Researcher: The target is a transport-associated protein from Planctomycetales, or possibly one domain of it: MEALAPACALVDHVHGLLSQSPHIAPRDLQVIADEGAVRLHGTVGSFFQKQMAQELLRRVDGVERIENLLQVNW

The starting design is an 85-residue minibinder: GIRAYVKDGEVVAEINGKKARFRSENPEYMKIIASFLKGVDEEFFSKEFILKMADRVLKEEIESEKEREKLLKGLSSMLDYLLEN

Here is the predicted structure of the unmutated complex.
């Protein structure tokens, strides 16, 4: 069975990118992708970090729209 | 990084022994500004980039263009002082 679909690879890439960033530091990060839209759930510590996640994803191939549902807990 | 919090009706932001203050008549706006500044790593980001990010955050959180412009002006002044050599 081929387990690798474009959406699954995109989710893994985005999740890794955000989780490894020292400028975002999300908690309980969940990434959901659907036909070029990426939806983010989880917790960050500031509004800067929430917006930073969105800015970082603007440069990722395959991300056409971002639904940023990260919660800010400061 | 920048330390930021709300105290005595003002946003207080400090770094490297410098302390800047900002006041808004709306307490909720001050909380947004303080929370925004708290996460900023000034060593990695220019004032211009920080203000671009702030503008985008404020557009999501505050409907009034007039209030957003006042907040951005105040934030810009704080950053001018805090990041001055």
């Amino acid at each position: 069975m081929e387990a690798l679909a474009p959406a699954c690879a995109l989710v893994d890439h985005v999740h890794g990118l955000l989780s490894q960033s020292p400028h975002i530091a999300p908690r309980d990060l969940q990434v959901i992708a659907d036909e070029g839209a990426v939806r983010l759930h989880g917790t960050v510590g500031s509004f800067f970090q929430k917006q930073m996640a969105q800015e970082l994803l603007r440069r990722v191939d395959g991300v056409e729209r971002i639904e940023n549902l990260l919660q800010v807990n400061w | 990084g920048i330390r930021a919090y709300v105290k005595d009706g003002e946003v207080v932001a400090e770094i490297n022994g410098k302390k800047a203050r900002f006041r808004s008549e709306n307490p909720e706006y001050m909380k947004i500004i303080a929370s925004f500044l708290k996460g900023v790593d000034e060593e990695f980001f220019s004032k211009e980039f920080i203000l671009k990010m702030a503008d985008r955050v404020l557009k999501e959180e505050i409907e009034s263009e007039k209030e957003r412009e006042k907040l951005l002006k105040g934030l810009s002044s704080m950053l001018d002082y805090l990041l001055e050599n």

Where do they meet?

Modeller: On a helical stretch of the target bearing F47, F48, K50, Q51, M52, Q54, E55 and R58, with H23, S46 and W74 in loops. The binder presents its first two helices and the loop between them. All structures and outcomes here come from computation, not experiment.

Researcher: The first step is F to D at position 45. This binder loop residue packs against target H23, F48 and M52.

Modeller: The variant ranks lower, with no reliable pose. A small, charged carboxylate is probably a poor replacement for a ring covering a largely hydrophobic patch.

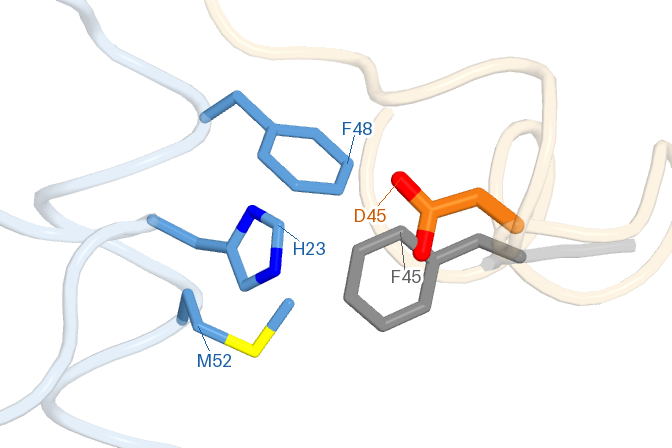
F to D at position 45 beside target H23, F48 and M52, with the old side chain gray, the new one orange and target residues blue. Throughout, dashed lines are the polar contacts of just the one model drawn; some don't hold up in repeat predictions, and the text doesn't count them.

Researcher: Next come G to Y at position 39 and E to M at position 61. The glycine grazes target S46 and F48, and the glutamate lies against target F47.

Modeller: That ranks lower, and the binder cannot be placed confidently. Tyrosine may crowd the site, but either substitution could be responsible.

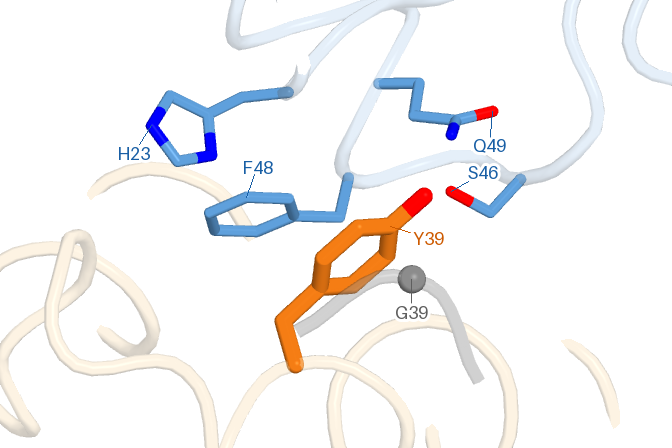
G to Y at position 39, overlaid on the earlier design's pose, near target H23, S46, F48 and Q49.

Researcher: What about F to S at position 49 with M to I at position 53? In the binder's second helix, F49 touches target M52, while M53 covers target F48, Q51, M52 and E55.

Modeller: The pair ranks lower. The serine makes no lasting contact, and the isoleucine keeps the methionine's partners except E55. Reduced hydrophobic coverage is a plausible cause.

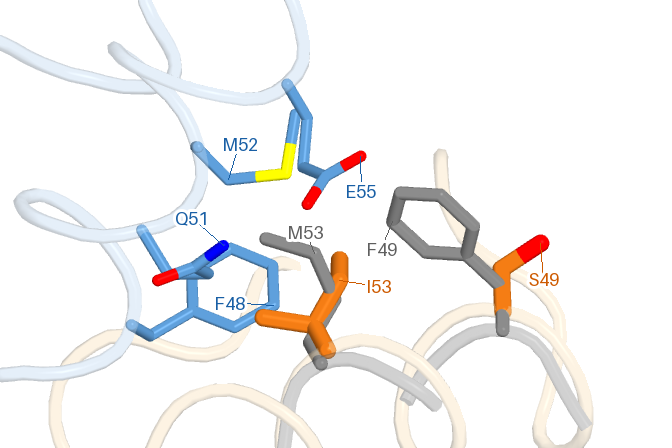
M to I at position 53 and F to S at position 49, with target F48, Q51, M52 and E55.

Researcher: Now G to P at position 39 and V to A at position 57. The glycine only brushes target S46 and F48; the valine rests on target F47 and Q51.

Modeller: This ranks higher and becomes the working design. The proline packs on target F48, and the alanine keeps only Q51. Binder E60 gains a hydrogen bond to Q51 and binder F49 reaches target E55, though some packing elsewhere is lost. A compact ring and a smaller side chain may let the helices settle differently, but their contributions cannot be separated.

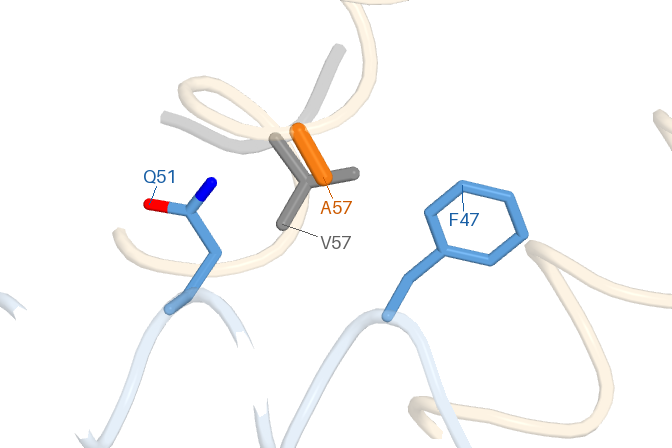
V to A at position 57, with target F47 and Q51.

Researcher: From there, take F to I at position 45 and M to T at position 53. The phenylalanine sits on target H23, F48 and M52, and the methionine now on target F48, Q51 and E55.

Modeller: It ranks far lower, without a trustworthy pose. Both replacements are smaller and beta-branched, so they may leave target F48 poorly covered.

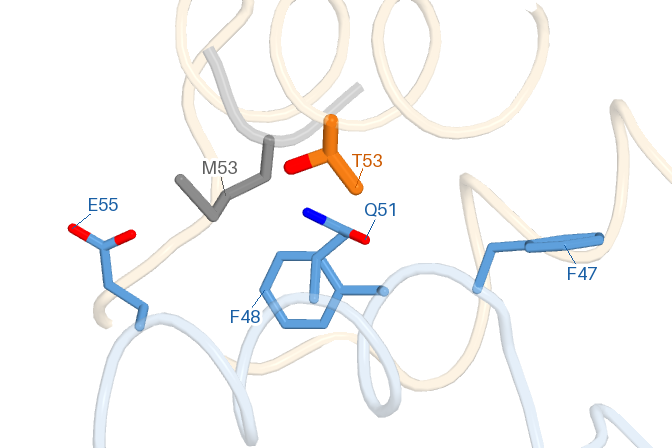
M to T at position 53, with target F47, F48, Q51 and E55.

Researcher: And F to E at position 44 with M to L at position 53? Binder F44 currently has no stable contact, while M53 meets target F48, Q51 and E55.

Modeller: The result ranks higher, so both substitutions enter the working design. The glutamate hydrogen-bonds to target H23, and the leucine adds target M52 to the methionine's partners. Binder R56 also gains hydrogen bonds to the side chain and backbone of target Q51. Leucine suits helices and may fill this hydrophobic spot well, though the credit is shared.

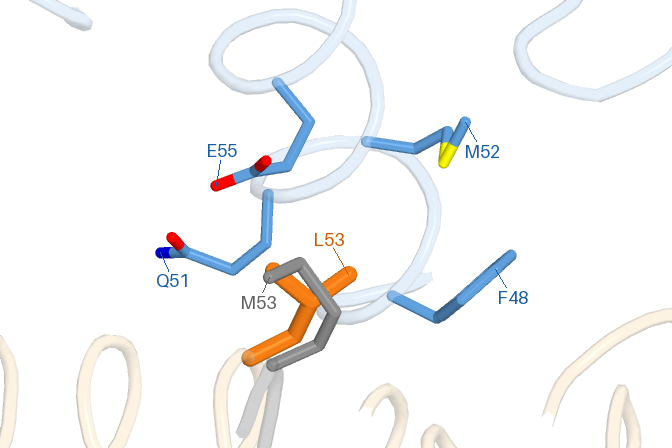
M to L at position 53, with target F48, Q51, M52 and E55.

Researcher: Then K to E at position 38, where the lysine just skims target W74.

Modeller: It ranks higher and is carried forward. The glutamate has no persistent target contact, but binder V6 now packs against W74. The charge reversal may act indirectly; the contacts do not settle how.

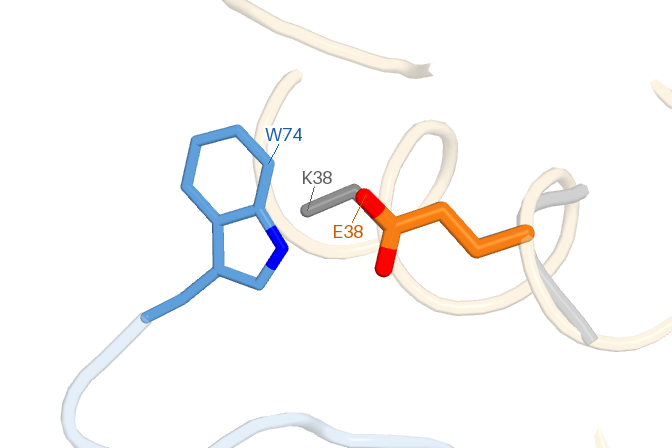
K to E at position 38, near target W74.

Researcher: Consider F to M at position 45 and E to S at position 60. The ring covers target H23, F48 and M52, and the glutamate hydrogen-bonds to target Q51.

Modeller: Together they rank lower. Methionine keeps the same neighbours, but serine loses the bond. Either that loss or the exchange of a flat ring for a flexible chain could explain it.

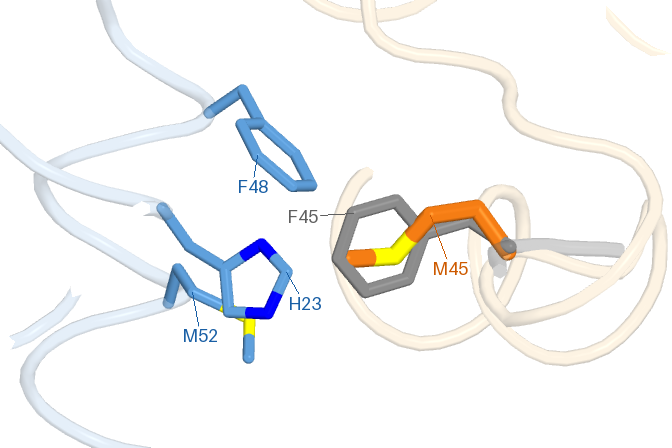
F to M at position 45, with target H23, F48 and M52.

Researcher: How about I to L at position 50 and L to G at position 53? Both touch target F48, and binder L53 also meets target Q51, M52 and E55.

Modeller: The design ranks far lower, and its placement is uncertain. Glycine is the likelier cause, since it removes a central side chain and tends to destabilize helices, but it is not tested alone.

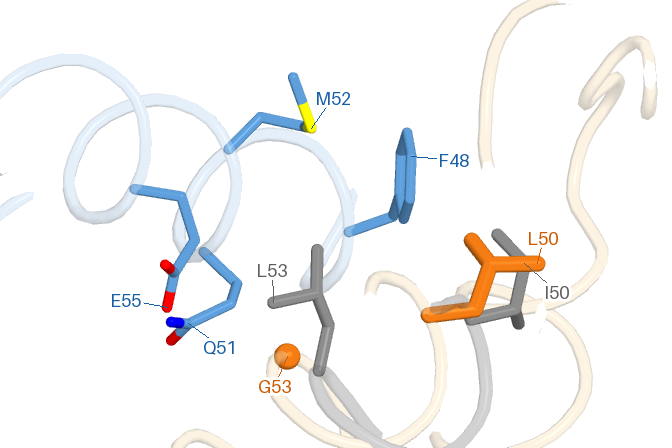
L to G at position 53 and I to L at position 50, with target F48, Q51, M52 and E55.

Researcher: The next step is K to V at position 31 and S to P at position 35. The lysine lies on target W74. The serine packs on target S46 and F47 and hydrogen-bonds to the F47 backbone.

Modeller: Far lower in rank, with no dependable pose. Proline lacks the serine's hydroxyl and may distort the first helix, while valine has less reach toward W74.

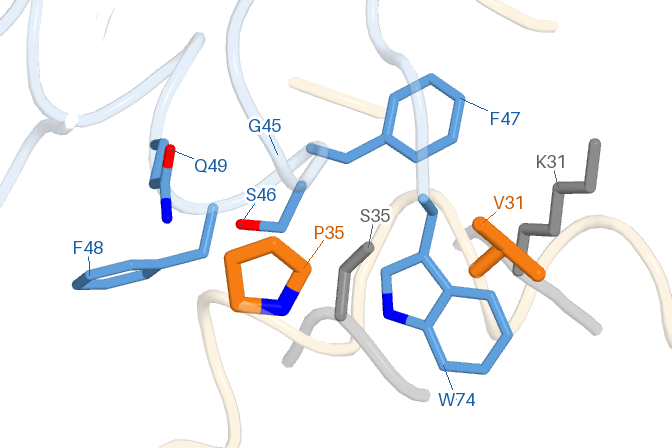
S to P at position 35 and K to V at position 31, overlaid on the earlier design's pose, with target G45, S46, F47, F48, Q49 and W74.

Researcher: What of E to D at position 44? The glutamate rests against target H23 and hydrogen-bonds to it.

Modeller: It ranks about the same, so the working design keeps glutamate. The shorter aspartate loses steady contact with H23, suggesting that this bond contributes little.

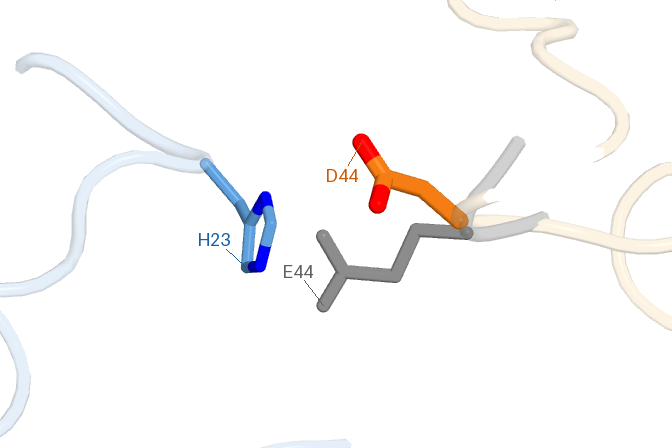
E to D at position 44, with target H23.

Researcher: In the binder's first strand, take A to S at position 4 and Y to F at position 5. Both only graze target W74.

Modeller: The rank is essentially unchanged, and neither is kept. The new residues make no lasting contact, as fits peripheral positions.

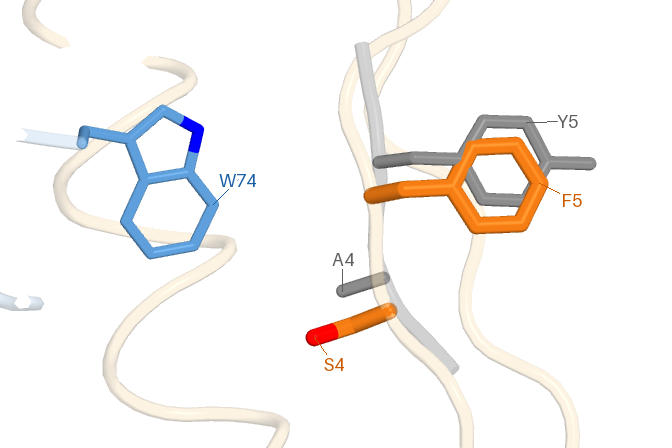
A to S at position 4 and Y to F at position 5, near target W74.

Researcher: Now F to L at position 36 and E to K at position 65. The phenylalanine packs on target F47 and F48; the glutamate has no regular partner on the target.

Modeller: This ranks far lower. Leucine holds F47 but loses F48, although binder S35 picks up target W74. The lysine stays out of contact. Losing a ring that spans both target phenylalanines seems the likelier cause, though the charge change may contribute.

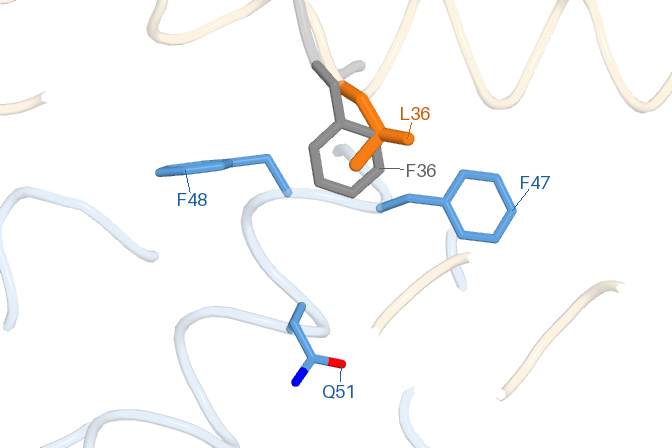
F to L at position 36, with target F47, F48 and Q51.

Researcher: And K to F at position 31 with P to M at position 39? They rest on target W74 and F48, respectively.

Modeller: That combination ranks far lower. Methionine keeps F48, but phenylalanine leaves W74 and merely brushes target F47. Binder V6 and A34 also lose W74, and binder S35 loses its hydrogen bond. The first helix probably shifts, and a new salt bridge from binder E61 to target K50 does not compensate.

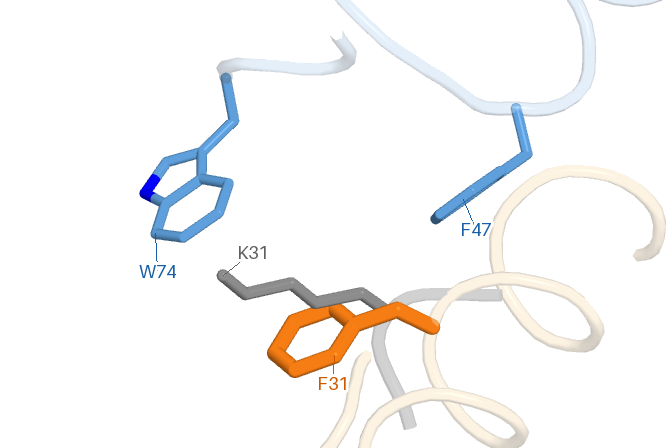
K to F at position 31, with target F47 and W74.

Researcher: Take S to N at position 35 and P to G at position 39. The serine touches target S46 and F47, bonding to the latter's backbone, and the proline sits on target F48.

Modeller: It ranks level with the working design, which stays. Asparagine hydrogen-bonds to the backbone of target G45 and F47 and reaches W74. Glycine loses F48, which binder V40 now touches. Other contacts reshuffle too, so gains and losses may cancel.

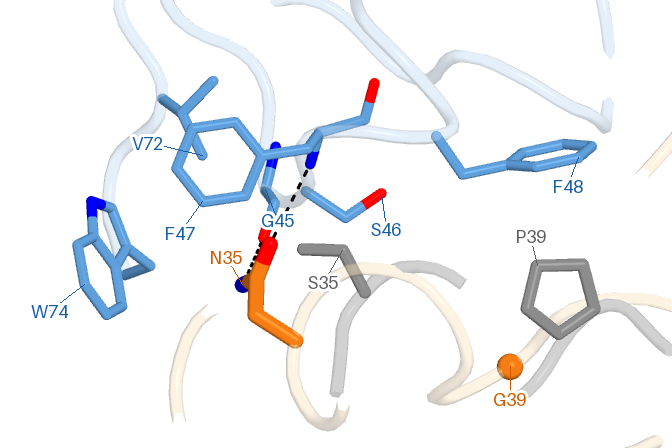
S to N at position 35 and P to G at position 39, with target G45, S46, F47, F48, V72 and W74.

Researcher: What about S to H at position 35 and R to W at position 56? The serine bonds to the target F47 backbone. The arginine hydrogen-bonds to target Q51 and forms a salt bridge with E55, close to the like-charged target R58.

Modeller: The variant ranks far lower, and no convincing pose emerges. Histidine may be too bulky against the backbone, and tryptophan cannot form the salt bridge.

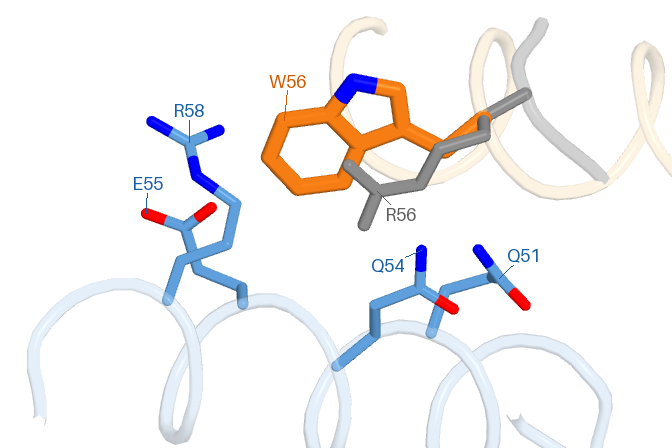
R to W at position 56, with target Q51, Q54, E55 and R58.

Researcher: Then R to K at position 56, replacing that same arginine against target Q51 and E55.

Modeller: It ranks lower. Lysine keeps the salt bridge and still touches Q51, but its position no longer supplies hydrogen bonds there, and binder E60 loses its bond to Q51 too. Charge alone seems insufficient; arginine's guanidinium group probably organizes this network.

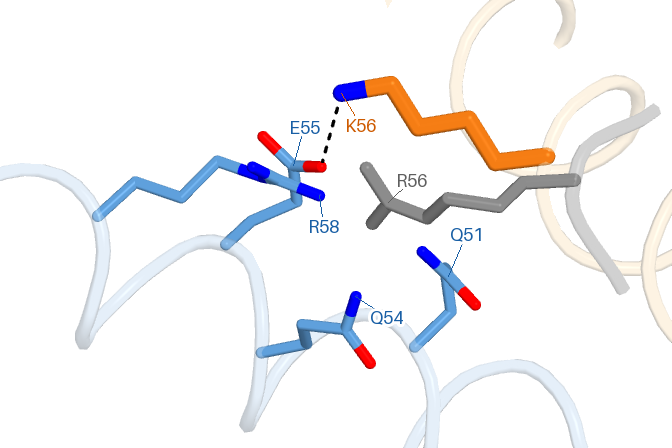
R to K at position 56, with target Q51, Q54, E55 and R58.

Researcher: Which design is best overall?

Modeller: The one carrying E38, P39, E44, L53 and A57. It ranks far higher than the start, with a confidently predicted interface: GIRAYVKDGEVVAEINGKKARFRSENPEYMKIIASFLEPVDEEEFSKEFILKLADRALKEEIESEKEREKLLKGLSSMLDYLLEN

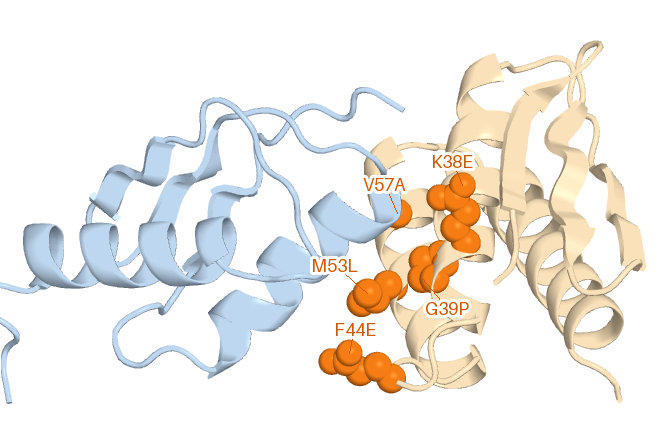
The final complex, with the target pale blue, the binder pale orange and side chains that differ from the start as orange spheres.

Researcher: So what does this target want from a binder?

Modeller: The predictions favor hydrophobic cover over target F47, F48 and M52, with phenylalanines at binder positions 36, 45 and 49 and leucine at 53. They favor serine or asparagine at 35 against the target backbone, and K31, A34 and V6 around target W74. On the polar side, arginine at 56 engages target Q51 and E55, supported by glutamate at 60 beside a small alanine at 57. Glutamate is preferred to lysine at 38, while positions 4, 5 and 44 tolerate conservative changes.

The predictions disfavor aspartate at 45 and lysine at 56. Paired substitutions also warn, less directly, against shrinking the central hydrophobic residues, putting proline or histidine at 35, replacing K31 or adding bulk at 39.